# Side-chain choices in a minibinder for a Zoogloea phage tail assembly protein

The target is a phage tail assembly protein from Zoogloea, possibly a single domain of it.

Target sequence: MTATTNTTAGKAGSLTTVELDHPITRGETEIRSVQIRKPKAGDLRGVSLSDLFDMKADTVMAVLPRVSTPTLAPHEINQLEVADLFKFSVRLVAVLLPAEAQQEVTQLGLN

Starting binder: SEEEEEEEELGEFGFEFLYPLLNVVRGLLIENGIPILKTIYTVSGDSAIAEITYKKDGKEITRRWSYDKNTKKYTSSKKVKEVEEEEEEEQ

Predicted complex (target, then binder):
């Protein structure tokens, strides 16, 4: 059989990690990679799910500090390049998808 | 005119997640610099279809997802078509 691939391990990490094009500097440290966990109901207080699914910037920026590791501060989020913010937008929606839908995304074979 | 409007929830997973799924796929393709040729999202009564066609590695790939409220079945398919290169001469 020729369809075997061993590269599908760790699928949850690829949907939950943003590699920043422009790292965030914090004194002696530099944030190059940010993990996004699945939001719970409390993380979405004050925001609209439909706005989040539409990837509205204000909504994404409001949720990010509640679910990011390392925790991003508002001033750091305000200074993100748009391409990096877009990466976060995609991951926030992706982690909210049902497991079957997340599997469809990982089957694309992209980061 | 005729009005037959029936608003029905398609279940917790089904229809409402097809468009977000399509958006995530589209966003990842964009992030990776992959050209998108066509995107379709259609809702028709008891079903919904999300479809995206893109070019990767010289191939035209179409991914399609559908949900049918009556069967509660989620269907996923993939179609791959080789792209024929037409006369393009480089000197």
């Amino acid at each position: 059989m020729t369809a075997t691939t061993n590269t599908t391990a760790g699928k949850a990490g690829s949907l939950t990690t943003v590699e920043l094009d422009h790292p965030i500097t914090r004194g002696e440290t530099e944030i190059r990679s940010v993990q996004i966990r699945k939001p719970k109901a409390g993380d979405l207080r004050g925001v609209s799910l439909s706005d989040l699914f539409d990837m509205k910037a204000d909504t994404v920026m409001a949720v990010l500090p509640r679910v990011s590791t390392p925790t991003l501060a508002p001033h750091e989020i305000n200074q993100l390049e748009v391409a990096d913010l877009f990466k976060f937008s995609v991951r926030l929606v992706a982690v909210l998808l049902p497991a079957e839908a997340q599997q469809e995304v990982t089957q694309l074979g992209l980061n | 005119s005729e009005e037959e409007e029936e608003e029905e929830e398609l279940g917790e997973f089904g229809f409402e997640f097809l468009y977000p799924l399509l958006n995530v796929v589209r966003g990842l393709l964009i992030e990776n610099g992959i050209p998108i040729l066509k995107t379709i999202y259609t809702v028709s009564g008891d079903s919904a279809i999300a479809e995206i066609t893109y070019k990767k590695d010289g191939k035209e790939i179409t991914r399609r997802w559908s949900y049918d409220k009556n069967t509660k079945k989620y269907t996923s398919s993939k179609k791959v078509k080789e792209v024929e290169e037409e006369e393009e001469e480089e000197q």

Every structure and binding outcome described here is a computational prediction, not a measurement.

## The binder's first helix and the target's nonpolar surface

The first candidate changes the binder by P20->L/G27->N/K56->H. P20 rests on target F53, G27 grazes target F86 and V90, and K56 lies against target L110. The candidate is inferior by the score to the reference, the best design so far and here the starting one. L20 keeps F53 and N27 packs more closely, but H56 nearly leaves L110, and binder F13 loses target P98 and A101. Those losses may explain the result.

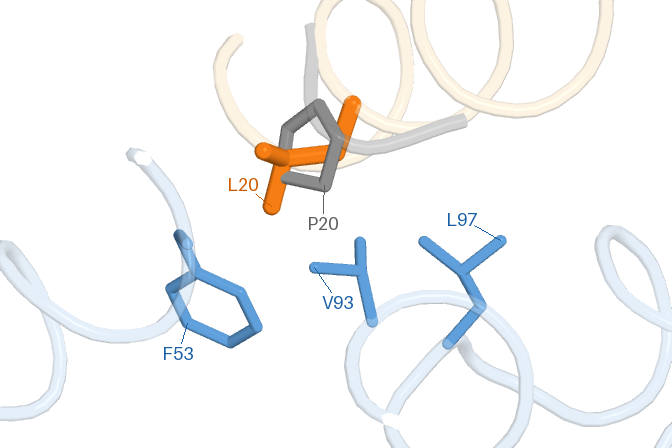
P20->L near target F53, V93 and L97, with the old side chain gray, the new one orange and target residues blue. Each close-up shows one of several predicted models, with close polar atoms joined by dashes; a bond that most other predictions lack is treated as absent in the text.

Next comes F17->D/V24->I/E31->K. F17 covers target F53, L97 and P98; V24 sits among V93, A94, L97 and V105; E31 contacts K87 and forms a salt bridge with R91. Binding is predicted to weaken greatly. The pose shifts, and although I24 keeps the valine's partners, D17 holds only P98. A carboxylate on a nonpolar patch is probably costly, as is placing K31 beside the target's positive K87.

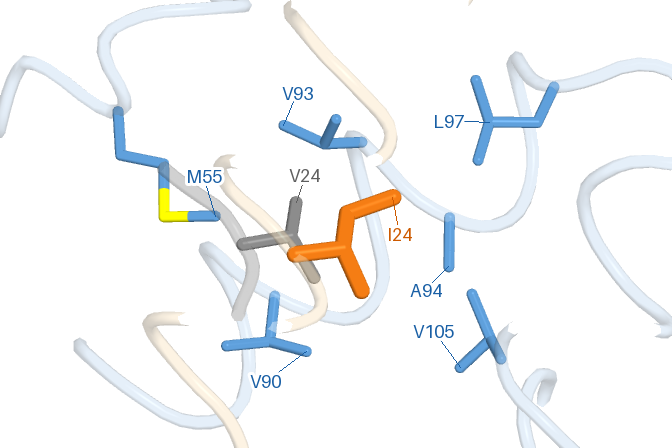
V24->I among target V93, A94, L97 and V105.

F17->V/W65->R alters the same phenylalanine and a strand tryptophan that packs on and hydrogen-bonds to target E104. The pair is predicted to be deleterious. R65 gains a salt bridge with E104, but V17 retains only P98, apparently too short to span the patch.

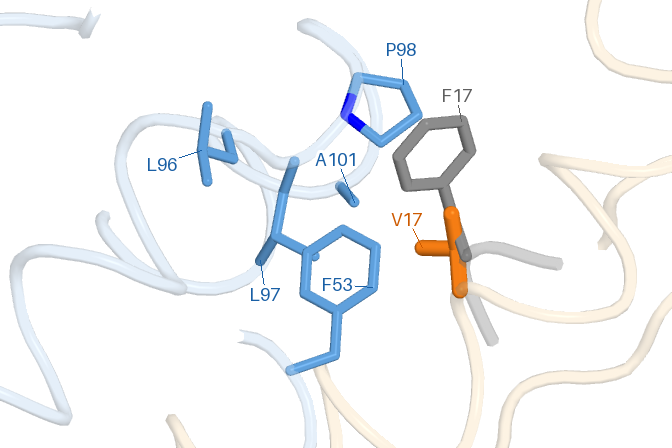
F17->V with target F53, L97 and P98.

## Around the target's C-terminal segment

In N32->D/Y74->N, the original N32 touches target L110 and hydrogen-bonds to N111, while Y74 has no steady partner. The predicted effect is neutral. D32 gives up L110 but bonds to the backbone of N111, and N74 stays clear, suggesting some tolerance at this edge.

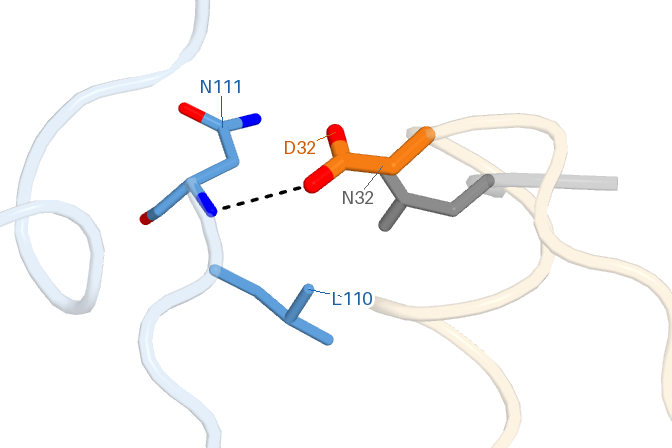
N32->D beside target L110 and N111.

F13->M/L21->F/V25->P replaces a loop residue lying on target P98, E100 and A101, and helix residues touching A101 and L108, respectively. This candidate is far inferior by the score. F21 and P25 both reach V105, yet M13 keeps only P98 and binder L29 loses target L110. Proline lacks the amide hydrogen that a mid-helix position needs, so distortion is plausible, and the ring at 21 may crowd the interface.

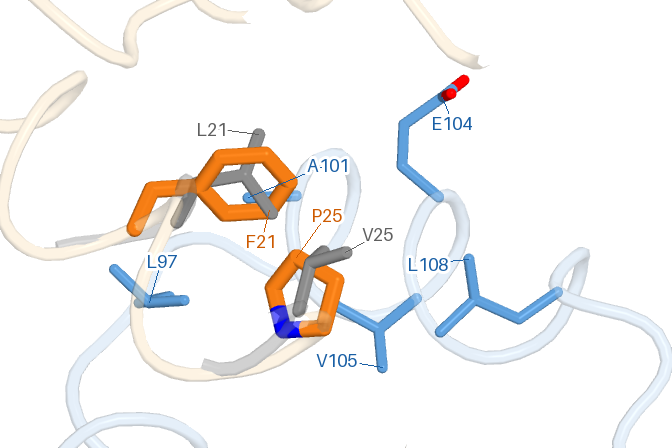
L21->F/V25->P facing target A101, E104, V105 and L108.

R63->Y/V83->I removes an arginine paired with target E104 and changes a valine with no steady target contact. Predicted binding is essentially unchanged. Y63 packs on target L108, perhaps offsetting the lost salt bridge, while I83 remains outside the interface.

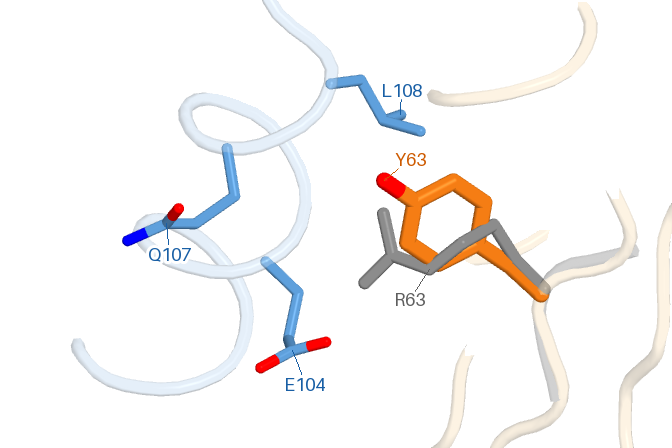
R63->Y near target E104, Q107 and L108.

## The middle of the helix

P20->L/V24->L enlarges the residue on target F53 and its neighbour among V93, A94, L97 and V105. The combination is predicted to be neutral. L20 spreads onto V93, L96 and L97, while L24 loses V93. Binder F13 and F17 also lose partners, so the added bulk seems to redistribute packing without improving it.

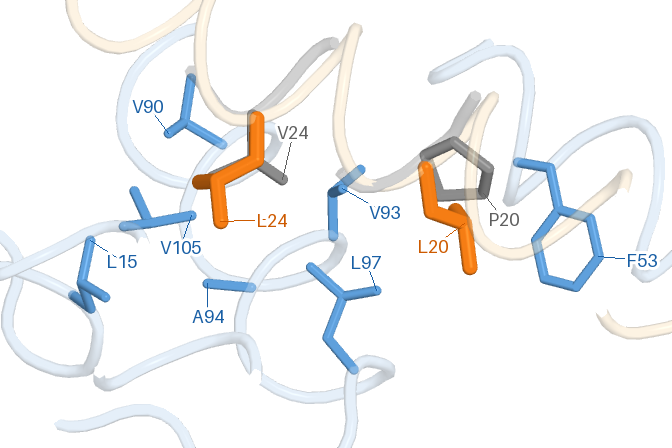
P20->L/V24->L against target F53, V93, A94, L97 and V105.

In E8->M/L21->I/S76->A, E8 starts without a steady partner, L21 touches target A101, and S76 hydrogen-bonds to target E104. These substitutions are predicted to strengthen binding, and all three enter the reference. I21 contacts L97 as well as A101, whereas M8 and A76 only brush E104. A closer aliphatic fit at 21 is a reasonable explanation, though no substitution is tested alone.

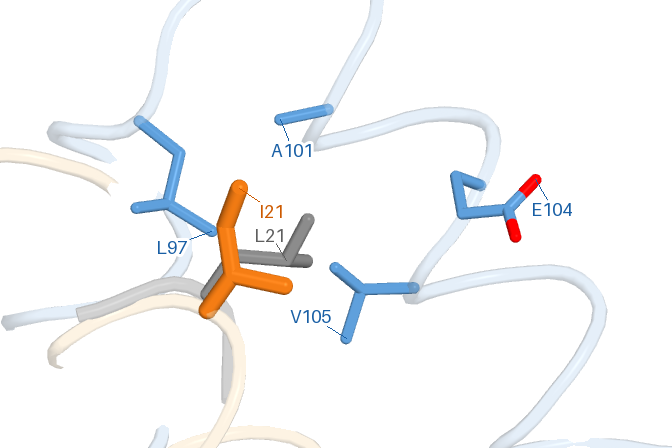
L21->I with target L97, A101, E104 and V105.

F13->M/P20->V/I21->Y changes residues that now rest on target P98, on F53, and on L97 and A101, respectively. The result is predicted to be strongly deleterious. V20 keeps F53 and Y21 extends to E104 and V105, but M13 leaves P98 and binder L10 loses target E100. Both candidates with an aromatic at 21 also carry M13, so crowding cannot be separated from the loss of F13.

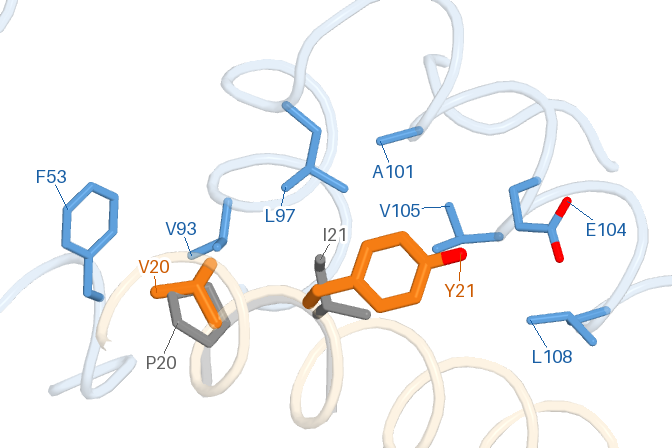
P20->V/I21->Y near target F53, L97, A101 and V105.

## The helix ends and the sheet

P35->D/K56->E/V83->E introduces acids at binder positions with no steady target contact in the current reference. The score scarcely distinguishes the two designs. E56 grazes target L108 and the others remain clear, so the charges probably lie too far out to matter.

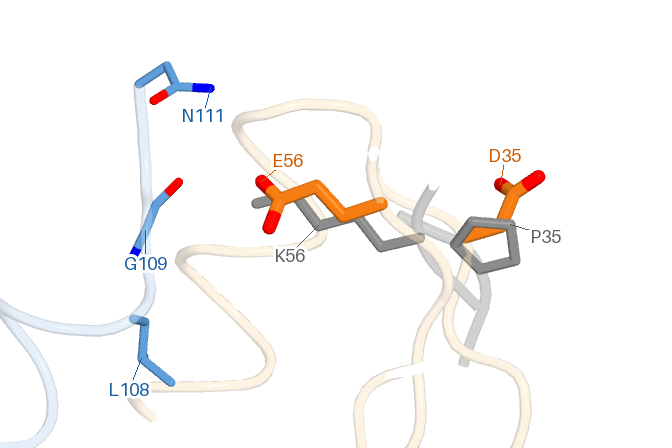
P35->D/K56->E with target L108, G109 and N111.

F17->M/L28->K/I30->T alters the ring on target F53, L97 and P98, the leucine on V90, and the isoleucine on F86. A large loss of affinity is predicted. M17 keeps the same partners, but T30 leaves F86. K28 hydrogen-bonds to the target backbone at S14 and N111, yet brings positive charge near R91, which may outweigh those bonds.

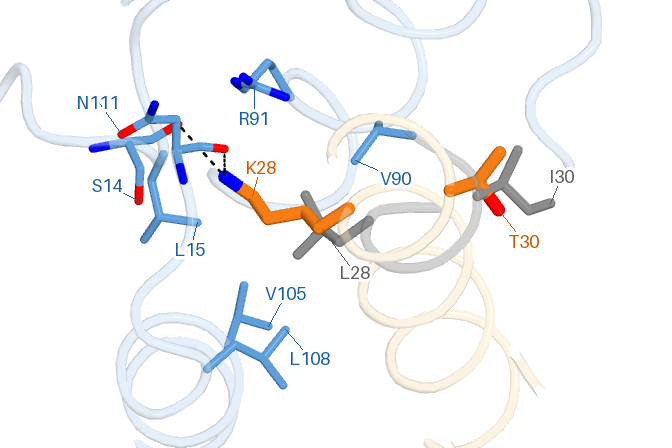
L28->K/I30->T near target S14, V90, R91 and N111.

Of the residues changed by P20->G/K56->L/E88->L, only P20 has a steady partner, target F53. By the score, this candidate is much inferior. L56 reaches target G109 and L88 stays away, while G20 makes only glancing contact and binder F13 and F17 lose target P98 and L97, respectively. Glycine probably leaves a gap and loosens the start of the helix.

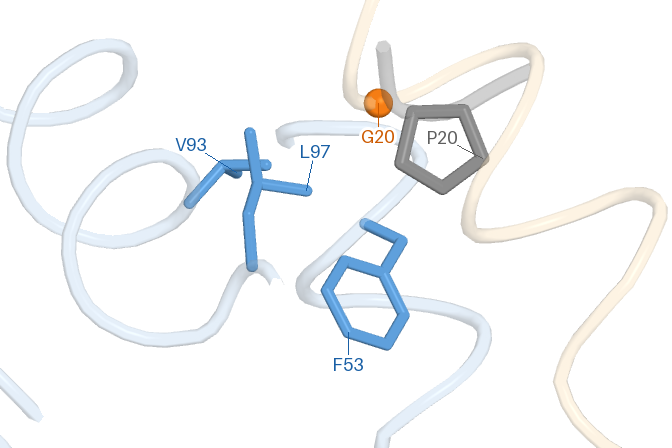
P20->G beside target F53, V93 and L97.

## The F53 patch and the basic edge

F17->W/E31->R enlarges the ring on target F53, L97 and P98 and reverses the charge paired with R91. Predicted binding weakens sharply. W17 keeps its patch and adds L96, but R31 sits close to both K87 and R91. Repulsion in place of a salt bridge is the likelier cause, although tryptophan may also fit poorly.

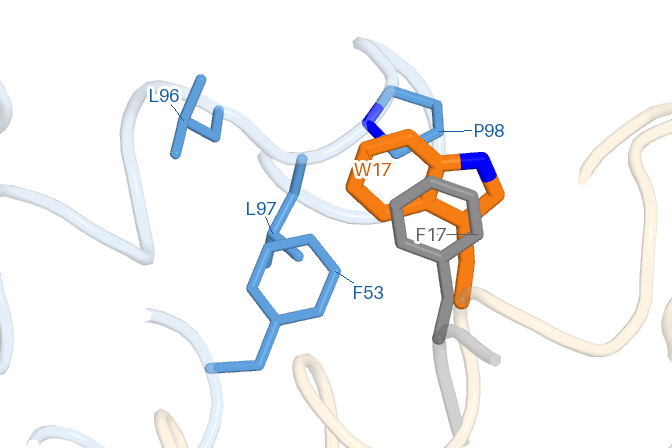
F17->W against target F53, L96, L97 and P98.

F17->L/K56->Y replaces that phenylalanine again, along with the lysine that lacks a steady partner. The candidate is predicted to be deleterious. The pose shifts: Y56 meets target L108 and G109, while L17 loses L97 and binder R63 loses L108. Leucine may cover the patch less well than a flat ring.

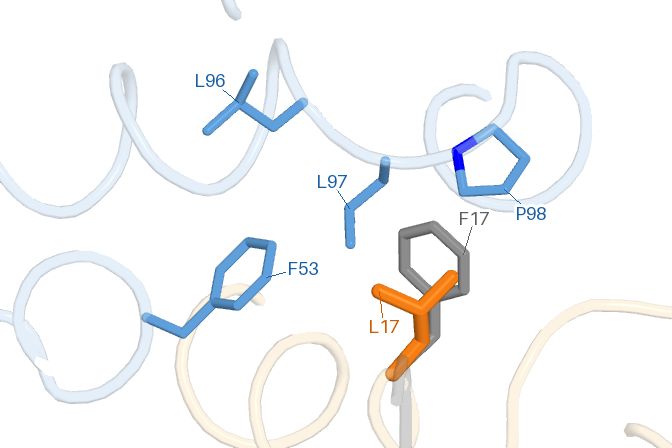
L17 from the F17->L substitution, with target F53, L97 and P98.

L10->K/L28->K puts lysines where leucines touch target E100 and V90, respectively. It is inferior to the reference by the score. K10 only skims E100 and forms no salt bridge. K28 gains contacts but again approaches R91, supporting the inference that positive charge is unwelcome there.

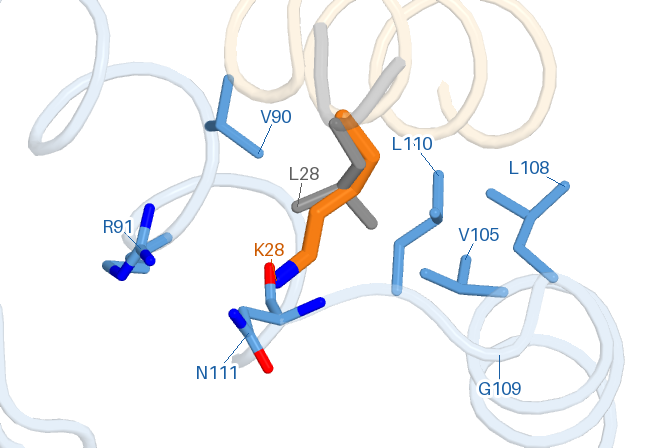
L28->K near target V90, R91, L108 and N111.

## The flanks of the helix

L10->T/F13->Y changes the binder's contacts with target E100 and P98, respectively. The pair is predicted to be highly deleterious. Neither new side chain holds a steady contact. Threonine may be too short, and tyrosine's hydroxyl may be awkward to accommodate, releasing this flank.

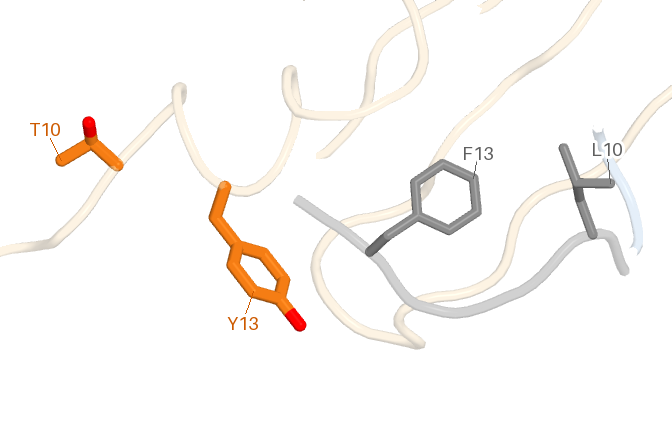
L10->T/F13->Y, with the old binder laid onto the new pose and no target residue near enough to draw.

F17->M/E31->S replaces the ring on target F53, L97 and P98 and the glutamate beside K87 and R91. Binding is predicted to be much weaker. M17 loses L97, and S31 only grazes F86 and K87. No repulsive charge is added, so the lost salt bridge, poorer packing or both probably account for the decline.

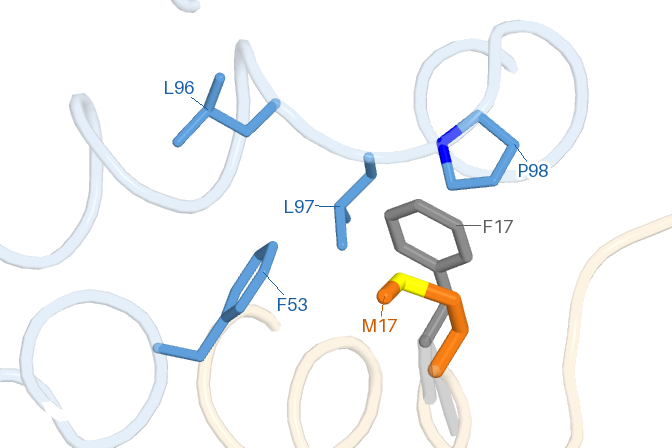
F17->M beside target F53, L96, L97 and P98.

V25->A/K56->L shrinks a residue touching target L108 and replaces the lysine with no steady partner. This candidate is superior by the score and becomes the reference. A25 keeps L108, L56 meets G109, and binder Y54 gains a hydrogen bond to the backbone of L108. Helix-favoring alanine may let this target segment settle closer. L56 also appeared in a much inferior candidate, so it does not ensure a gain.

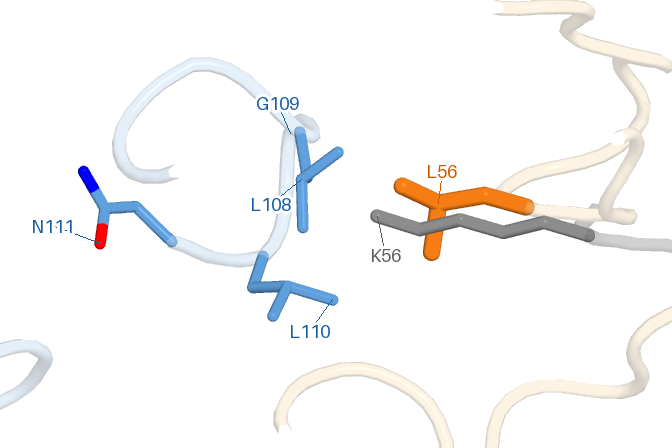
K56->L near target L108, G109, L110 and N111.

## What the predictions favor

The best design carries E8->M/L21->I/V25->A/K56->L/S76->A. It is superior to the starting design by the score, and its interface is predicted with confidence.

Final binder: SEEEEEEMELGEFGFEFLYPILNVARGLLIENGIPILKTIYTVSGDSAIAEITYKLDGKEITRRWSYDKNTKKYTASKKVKEVEEEEEEEQ

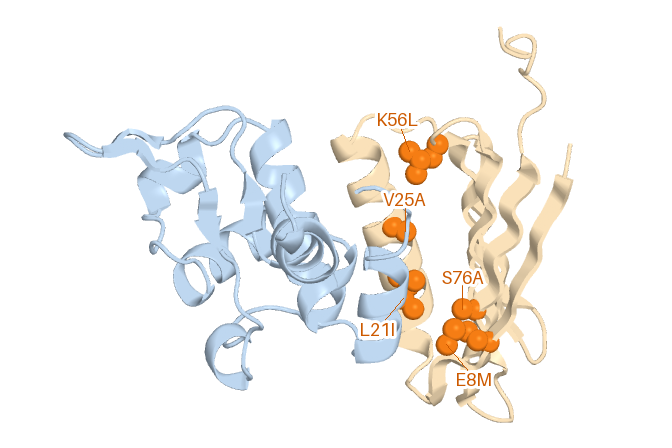
The final complex, with the target pale blue, the binder pale orange and side chains that differ from the start as orange spheres.

The predictions favor a helix presenting well-fitted nonpolar side chains: phenylalanine at 17 over target F53, L97 and P98, isoleucine at 21 on L97 and A101, valine or leucine at 24, and leucine and isoleucine at 28 and 30 against V90 and F86. Every candidate replacing F17 fares worse, though each has other changes too. Binder L10 and F13 hold one flank, and a glutamate at 31 complements target K87 and R91 on the other.

Around target L108 to L110, the favored arrangement is a small residue at binder position 25, with L29, I34, Y54 and L56 packing alongside. Binder R63 and W65 engage target E104, although tyrosine is tolerated at 63.

The predictions argue against positive charge at 28 or 31, an acid or small side chain at 17, glycine at 20, aromatics at 21 and proline at 25. These lessons all come from combined substitutions, but they repeatedly suggest that fit and charge complementarity matter more than added contact.